# Lys167 and Its Neighbors: Reading a Nanobody Interface on an AMMECR1-Domain Protein

What would you place opposite a lysine? Lys167 of our target sits in a helix at the edge of the binding site, carrying a positive charge on a long, flexible side chain. Close by lie a strand running through Cys66, Ile67 and Gly68, two phenylalanines, Phe49 and Phe70, and a loop with Pro91 and Arg92. A binder here has to deal with charge, grease and exposed backbone all at once.

The target is an AMMECR1 domain-containing protein from Trichomonascaceae, and the binder is a nanobody. Structures and outcomes alike are computed: each judgment of binding comes from how the interface looks in a predicted structure, not from an experiment. Numbering is sequential along each chain.

The target's sequence: MAVVGISGYAVYAFDVLVAHLEGRAPVTLAQCLAAVPGSPPLTGKSPLFVTWNTIAKDGDASLRGCIGTFQEEELESGVASYSLTAALEDPRFRPIQKRELPHLECGVTILKNFESAANPMDWEIGVHGIKGVFTHRGRRTSATFLPDVAVEQGWDKETTLVYLADKANAHPDSTISLTRYQGEKSAIRYEEYLDILKQIDARE

The starting nanobody, our first baseline: QVQLQESGGGLVQAGGSLRLSCAASGSISSNAFWTWYRQAPGKQREWVATMSPDGDLQYASSVEGRFTLSRDNAKNTVYLQMNSLKPEDTAVYYCNLIQEGVAYWGQGTQVTVSS

Folding the sequences together gives this model.
Amino acid sequence: MAVVGISGYAVYAFDVLVAHLEGRAPVTLAQCLAAVPGSPPLTGKSPLFVTWNTIAKDGDASLRGCIGTFQEEELESGVASYSLTAALEDPRFRPIQKRELPHLECGVTILKNFESAANPMDWEIGVHGIKGVFTHRGRRTSATFLPDVAVEQGWDKETTLVYLADKANAHPDSTISLTRYQGEKSAIRYEEYLDILKQIDARE
Amino acid sequence: QVQLQESGGGLVQAGGSLRLSCAASGSISSNAFWTWYRQAPGKQREWVATMSPDGDLQYASSVEGRFTLSRDNAKNTVYLQMNSLKPEDTAVYYCNLIQEGVAYWGQGTQVTVSS
């Protein structure tokens, strides 16, 4: 299940972009986590994704950039790197410009709890992302769906697995090995980010 | 799961040539972007060249005319042909693949250009 709330990770990702566009150093992740009570503590390395959405005047969110990695990354450097990559180097979109900042929402998704599924149905829509490895005559392909995808598309499990196989370009006779995992998502809009940044600056 | 393996780095005299390879294992999308980056000691990572899914090629101004990006679809491999090498090209070169919003990185290959 992707739970959307505010945490210091999204504040930090937002400030990394703003600082880059302003030509200054960003505040630290530690400062952001301290300013947002209840933020998950820094621990180890994790896979992660950073998402930028544009929020229209009617409140509709549209994707503006989203890049991440399934490789484990140190959280501070990883969030910073993917904040900029998703904003400036997502090849599907033009680089984000400074004038767009007031209309942005930043999301950070940290992936955790990777487990082998006992069978292809052993996962929960709304809770798990899935990764399938498809094997046919020694050839392997793979694909993933993040936790939100089946919910956003309105798919049941069987439909999701069909599209996963298609995404992997899997042979129809392939066997599947499924991994399930969870994502912890936080998001923040520009106005809220500014309020928290002022609190961080007042404490210096 | 995609894994990238760079090769072809080494020591070369200024003015020489090297060809880097980046071989991918796993499923590669028809919408994948392939990028080479490089990082010299003490410097930030620098974009070098990108191949778009449609085959469009873009190069950093510092390498344009000297470096050529190409691919072999049968081998899921991209190449960076580096000609007229200069000492300032010395760096670890990283292969990057972005598909479906996921970035994959190789471990890097060292290129050293001596004068």
């Amino acid at each position: 299940m992707a739970v959307v709330g505010i945490s210091g990770y999204a504040v930090y990702a937002f400030d990394v972009l703003v600082a880059h566009l302003e030509g200054r150093a960003p505040v630290t992740l530690a400062q952001c986590l301290a300013a947002v009570p209840g933020s998950p503590p820094l621990t180890g390395k994790s896979p992660l994704f950073v998402t930028w959405n544009t929020i229209a005047k009617d409140g509709d969110a549209s994707l503006r950039g989203c890049i991440g990695t399934f490789q484990e990354e140190e959280l501070e450097s990883g969030v910073a790197s993917y904040s900029l990559t998703a904003a400036l180097e997502d090849p599907r979109f033009r680089p984000i410009q400074k004038r767009e900042l007031p209309h942005l929402e930043c999301g950070v998704t940290i992936l955790k709890n990777f487990e082998s599924a006992a069978n292809p149905m052993d996962w929960e829509i709304g809770v798990h992302g899935i990764k399938g490895v498809f094997t046919h005559r020694g050839r392997r392909t793979s694909a993933t769906f993040l936790p939100d995808v089946a919910v956003e598309q309105g798919w049941d499990k069987e439909t999701t697995l069909v599209y996963l196989a298609d995404k992997a370009n899997a042979h129809p006779d392939s066997t599947i090995s499924l991994t399930r995992y969870q994502g912890e998502k936080s998001a923040i809009r520009y106005e809220e980010y500014l309020d928290i940044l002022k609190q961080i600056d007042a404490r210096e | 799961q995609v894994q990238l393996q760079e090769s072809g780095g080494g020591l070369v005299q200024a003015g020489g040539s090297l060809r880097l390879s980046c071989a991918a294992s796993g499923s590669i999308s028809s919408n994948a972007f392939w990028t080479w980056y490089r990082q010299a000691p003490g410097k930030q990572r620098e974009w070098v060249a990108t191949m778009s899914p449609d085959g469009d090629l873009q190069y950093a101004s510092s390498v344009e005319g000297r470096f050529t990006l190409s691919r072999d679809n049968a081998k899921n491999t991209v190449y960076l042909q580096m000609n007229s090498l200069k000492p300032e090209d010395t760096a670890v070169y990283y292969c990057n693949l972005i598909q479906e919003g996921v970035a994959y990185w190789g471990q890097g290959t060292q290129v050293t250009v001596s004068s």

In the starting model, the third loop does much of the work. Glu100 lies against Lys167, Val102 against Phe49 and Phe70, and Ile98 against Ile67 and Pro91, while Gly101 and Ala103 pair backbone to backbone with Gly68. From the first loop, Phe33 rests on Pro91. At each step we edit the baseline and ask what happens.

## 1. F33Y

Phe33 of the binder, in the first loop, sits against the target's Pro91. Tyrosine keeps the ring and adds a hydroxyl. True or false: F33Y makes the nanobody a weaker binder of the target?

False; predicted binding barely shifts, and the baseline stays as it is. Tyr33 still rests on Pro91. Probably the aromatic ring is what matters here, and both residues supply one.

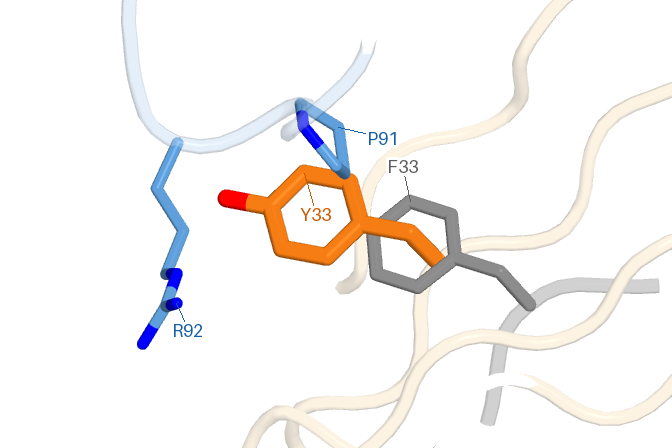
F33Y in close-up, with the old side chain in gray, the new one orange, and the target's Pro91 and Arg92 in blue. Here and below, any dashes link polar atoms that lie close in one sampled model; the discussion ignores those that don't recur across predictions.

## 2. E100Y

Now the third loop, where the binder's Glu100 lies against the target's Lys167. Consider E100Y, which trades an acid for a large aromatic. Does it raise, lower, or preserve binding to the target?

It lowers it, by prediction, so Glu100 stays. The model gives no dependable placement for Tyr100, so there are no new contacts to read. A likely reason is charge: glutamate is negative and suits a lysine, while tyrosine is neutral.

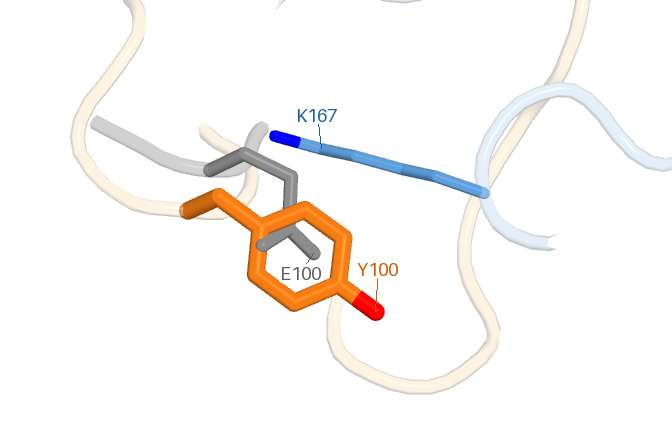
E100Y in close-up, with the target's Lys167.

## 3. A103V

Ala103, also in the third loop, pairs through its backbone with the backbone of the target's Gly68. Valine has the same backbone and a bulkier side chain. I have been asked to check this one, so help me: is the A103V version a better binder than the baseline?

No, it is predicted to be a poorer binder, and alanine is kept. Again the model does not settle on a trustworthy position for the new residue. Size is the plausible culprit, since valine needs room that alanine does not.

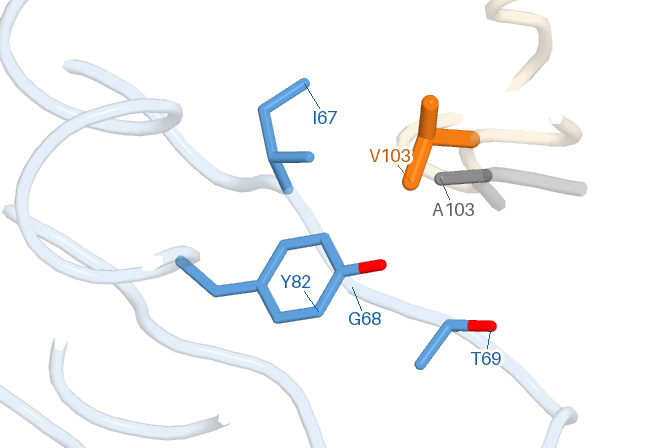
A103V in close-up, with the target's Ile67, Gly68, Thr69 and Tyr82.

## 4. G101S

Between those two positions sits Gly101, which has no side chain and meets the target only through a backbone pairing with Gly68. Serine adds a small hydroxyl-bearing group. Is the G101S variant worth pursuing for binding?

Yes, it is predicted to bind far better, and Ser101 joins the baseline. The pairing with Gly68 survives. On top of it, the serine side chain hydrogen-bonds to the backbone of Cys66 and to Arg92, and sits against Cys66. The gain probably comes from giving this spot a small polar group where it had none.

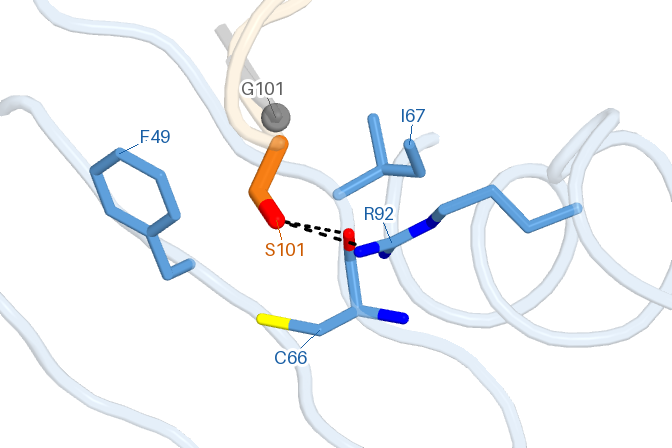
G101S in close-up, with the target's Phe49, Cys66, Ile67 and Arg92.

## 5. S27T + S101D + V102R + A103G

Four edits arrive together. In the current baseline, Ser27's side chain hydrogen-bonds to the backbone of Ala168, Ser101 has the contacts we just met, Val102 covers Phe49 and Phe70, and Ala103 pairs with Gly68 and touches Tyr82. True or false: S27T + S101D + V102R + A103G makes a weaker binder?

True; it is predicted to become far weaker, and none of the four is kept. No reliable placement emerges for any of the new residues. Putting a charged arginine where valine met two phenylalanines may well hurt, but with four edits at once no single one can be blamed.

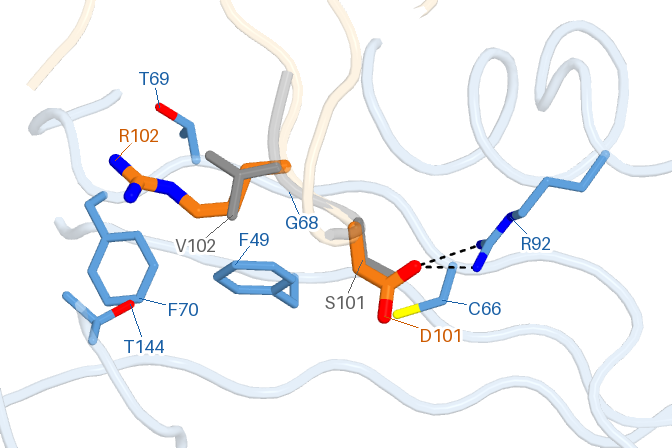
S101D + V102R in close-up, with the target's Phe49, Cys66, Gly68, Thr69, Phe70, Arg92 and Thr144.

## 6. S29T

Back to the first loop. Ser29 has no lasting contact with the target, and threonine is the same kind of residue with one more methyl. Consider S29T. Does it raise, lower, or preserve binding?

It preserves it, as far as the model can tell, and the baseline keeps serine. Thr29 finds no steady partner either. A small change away from the target would be expected to do little.

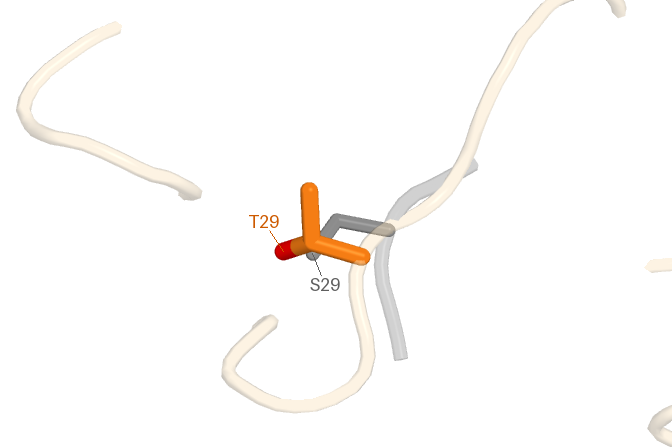
S29T in close-up, with no target residue near enough to be drawn.

## 7. I28V

Next door, Ile28 is also without a steady target contact. Valine is slightly smaller and just as greasy. Here is another I am asked to check: does I28V give us a better binder than the baseline?

No, the two are predicted to be on par, and isoleucine remains for now. Val28 makes no steady contact, so the interface has little reason to notice the change.

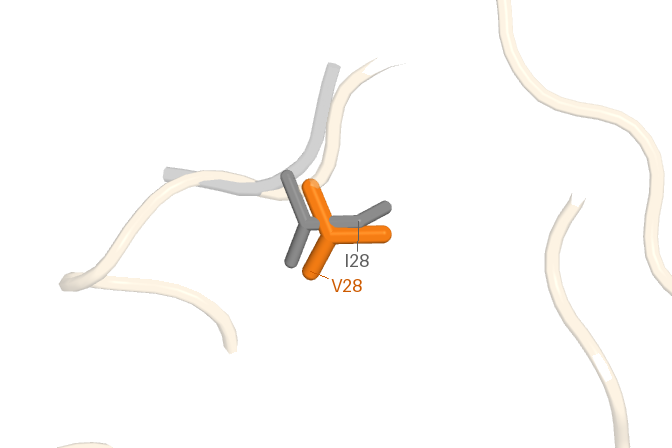
I28V in close-up, with no target residue near enough to be drawn.

## 8. I98T

Ile98, at the start of the third loop, lies against the target's Ile67 and Pro91. Threonine is smaller and more polar. Is the I98T variant worth pursuing for binding?

Yes, it is predicted to bind better, and Thr98 joins Ser101 in the baseline. Yet look at the contacts. Thr98 keeps Pro91 but gives up Ile67. Elsewhere Ser101 now touches Phe49 but loses its hydrogen bond to Arg92, and the backbone bonds from Gln1 to Ser142 and between Ala103 and Gly68 disappear. The contacts do not explain the improvement, and we should leave it at that.

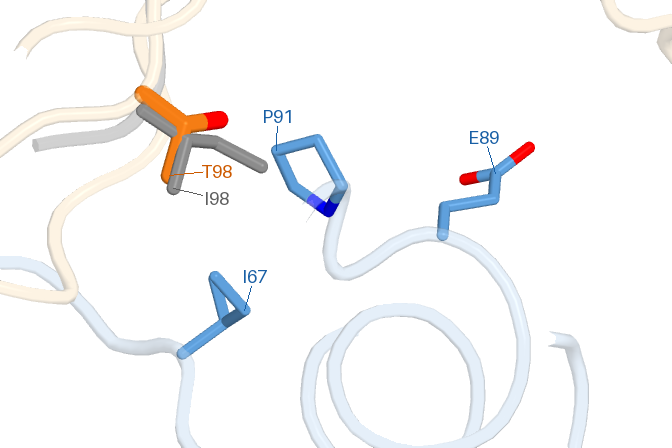
I98T in close-up, with the target's Ile67, Glu89 and Pro91.

## 9. S30D + F33Y + T98Y + S101V

Another group of four. Ser30 just grazes Asn169, Phe33 lies on Pro91 and Arg92, and Thr98 touches Pro91. Ser101 sits against Phe49 and Cys66, hydrogen-bonds to the backbone of Cys66 and pairs with Gly68. True or false: S30D + F33Y + T98Y + S101V weakens the binder?

True, and by a wide margin, according to the prediction; the baseline is unchanged. The surprise is Tyr98, which reaches Ile67, Pro91 and Arg92 and hydrogen-bonds to both Arg92 and the backbone of Cys66. More contacts, then, do not guarantee a better binder. Tyr33 keeps its predecessor's contacts, Asp30 has none that last, and Val101 retains its packing and backbone pairing. What Val101 cannot replace is serine's side-chain hydrogen bond, which may be part of the loss, though the group hides each edit's share.

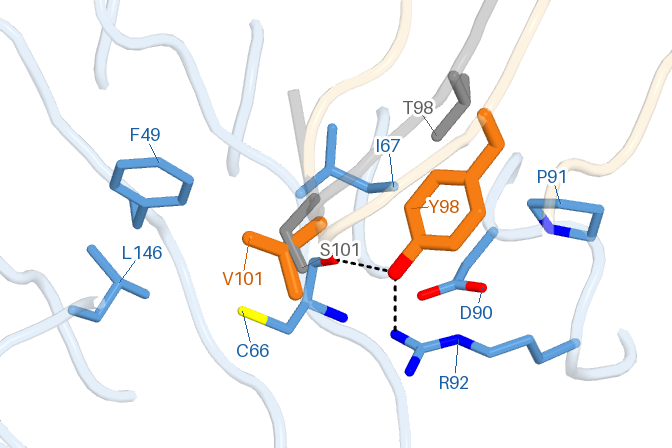
T98Y + S101V in close-up, with the target's Phe49, Cys66, Ile67, Asp90, Pro91, Arg92 and Leu146.

## 10. V102I

Val102 covers the target's Phe49 and Phe70. Isoleucine is one carbon larger and equally greasy. Consider V102I. Does it raise, lower, or preserve binding?

It preserves it, by prediction, and valine stays in the baseline. Ile102 meets the same two phenylalanines, and Ser101 regains its hydrogen bond to Arg92 without a visible benefit. Presumably either greasy side chain serves here.

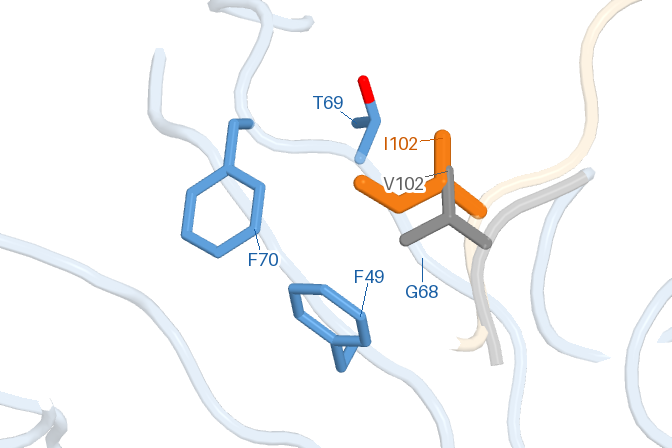
V102I in close-up, with the target's Phe49, Gly68, Thr69 and Phe70.

## 11. T35K

Thr35, at the far end of the first loop, makes only a marginal contact with Pro91. Lysine is long and positive, and Glu89 of the target is in the area. Help me with this check: is the T35K version a better binder than the baseline?

No, it is predicted to be a far poorer one, and Thr35 stays. Lys35 does form a salt bridge with Glu89 and a hydrogen bond to Thr85. But the whole binder shifts on the target: the binder's Arg45 leaves Glu89 for Glu73 and Ser81, Phe33 loses Arg92, Tyr37 loses Glu89, and Thr98 picks up Ile67. Perhaps the new positive charge competes with Arg45 for the same acid, so that one salt bridge is bought with another.

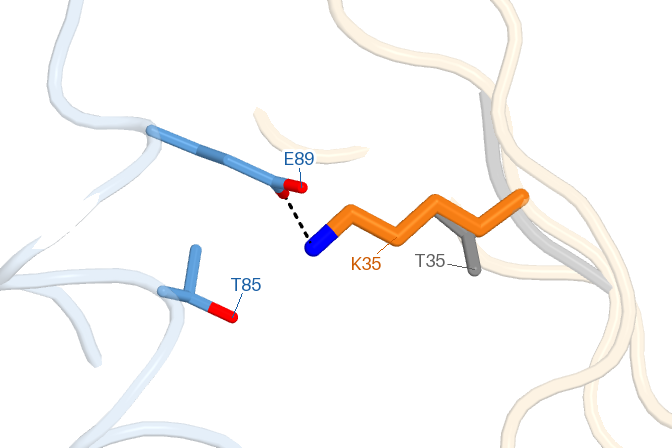
T35K in close-up, with the old binder laid onto the new pose and the target's Thr85 and Glu89.

## 12. I28V + S29T + N31D + V102I

Three of these edits we have met alone; N31D is new. Ile28, Ser29 and Asn31 have no steady target contact, and Val102 covers Phe49 and Phe70. Is the I28V + S29T + N31D + V102I variant worth pursuing for binding?

Yes, it is predicted to bind better, and all four edits enter the baseline. The first loop now engages the target. Asp31 forms a salt bridge with Lys167, Thr29 sits against Ala143 and Lys167, and Val28's backbone hydrogen-bonds to Asn169. Ser30 pairs with Lys167 through the backbone, while Ser27 touches Thr141 and hydrogen-bonds to the backbone of Ser142. Ile102 covers the same phenylalanines as before. An acid facing a lysine is an attractive explanation, but this step alone cannot separate it from its companions.

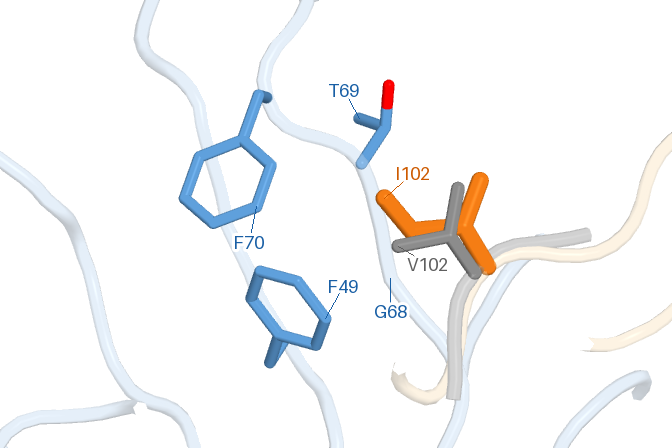
V102I, one of the four edits, in close-up, with the target's Phe49, Gly68, Thr69 and Phe70.

## 13. D31F

So we look at position 31 by itself. Asp31 holds Lys167 through a salt bridge, and phenylalanine would bring a large ring with no charge. True or false: D31F makes the nanobody a weaker binder?

True, it is predicted to become weaker, and aspartate stays. Phe31 finds no steady contact. Val28 loses Asn169 and Thr29 loses both Ala143 and Lys167, while a hydrogen bond from Tyr37 to the backbone of Glu89 appears. The missing negative charge is the likely reason.

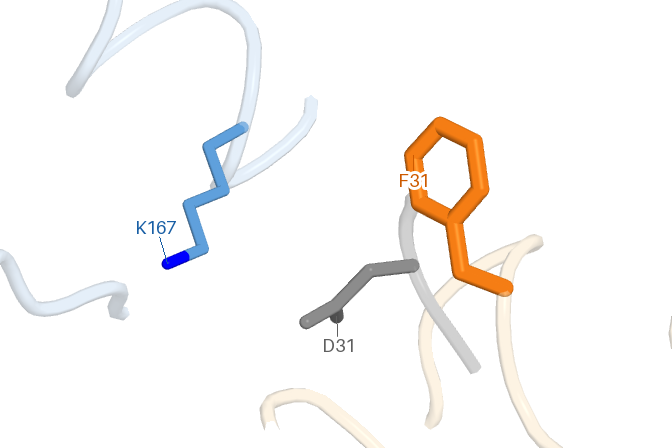
D31F in close-up, with the target's Lys167.

## 14. S52D

If an acid helps at one place, does it help at another? Ser52, in the second loop, has no steady contact with the target. Consider S52D. Does it raise, lower, or preserve binding?

It preserves it, the model suggests, and the baseline keeps serine. Asp52 touches nothing lasting. A charge with no partner in reach probably has little to offer.

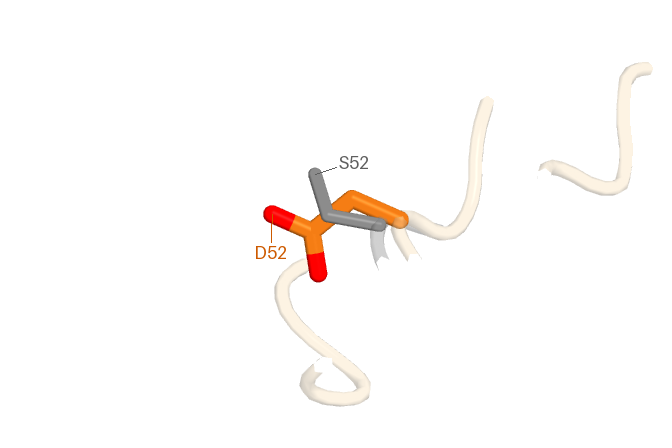
S52D in close-up, with no target residue near enough to be drawn.

## 15. S27L + T29S + S30F + D31L

Last, the first loop is rewritten at four places. Ser27 touches Thr141 and the backbone of Ser142, Thr29 sits on Ala143 and Lys167, Ser30 pairs with and lies against Lys167, and Asp31 makes its salt bridge there. Is S27L + T29S + S30F + D31L a better binder than the baseline?

No, a poorer one by prediction, and none of the edits is kept. Leu27 now leans on Arg140 and Phe30 on Asn169, while Ser29 and Leu31 hold nothing steady. Val28 loses Asn169, and Glu100 loses Thr144. Removing the acid at 31 probably contributes, as it did in D31F, but the other three edits may matter too.

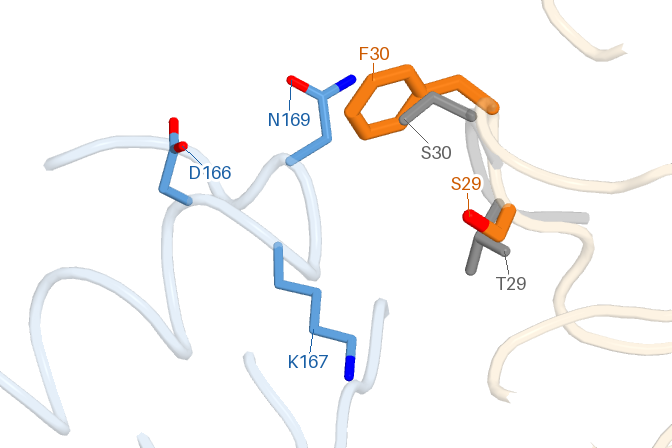
T29S + S30F in close-up, with the old binder laid onto the new pose and the target's Asp166, Lys167 and Asn169.

## What does this target want?

The best design overall is the baseline left standing from step 12, which carries I28V + S29T + N31D + I98T + G101S + V102I. It is predicted to bind far better than the start, with a confidently modelled interface.

The final sequence: QVQLQESGGGLVQAGGSLRLSCAASGSVTSDAFWTWYRQAPGKQREWVATMSPDGDLQYASSVEGRFTLSRDNAKNTVYLQMNSLKPEDTAVYYCNLTQESIAYWGQGTQVTVSS

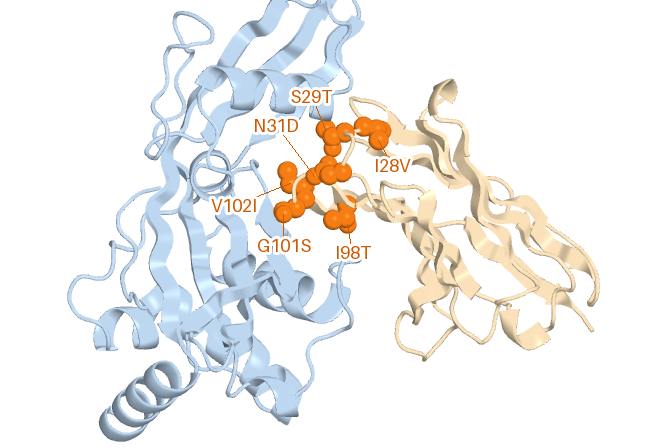
The whole final complex, with the target in pale blue, the binder in pale orange, and the side chains that differ from the start as orange spheres.

What do the predictions favor? Begin with Lys167, which wants negative charge. Glu100 and Asp31 both form salt bridges with it in the final model, and replacing either with a neutral aromatic is predicted to weaken binding.

Next, the strand around Cys66 and Gly68 favors a small hydroxyl side chain at position 101. Serine is far better than glycine there, while aspartate and valine appear only in groups that fail. Position 103 favors alanine over the bulkier valine; glycine is untested on its own.

Phe49 and Phe70 want a greasy partner at 102, where valine and isoleucine are about equal. Arginine is a doubtful choice, though it was tried only in company. Against Pro91, an aromatic at 33 serves well, and threonine at 98 beats isoleucine for reasons the contacts do not reveal. Near Glu89, Arg45 already supplies a positive charge, so a lysine at 35 is best avoided.

Finally, where a residue touches nothing, as at 52, expect little from an edit. And when a new side chain gathers contacts, as Tyr98 and Lys35 do, ask what the rest of the interface gives up before calling it progress.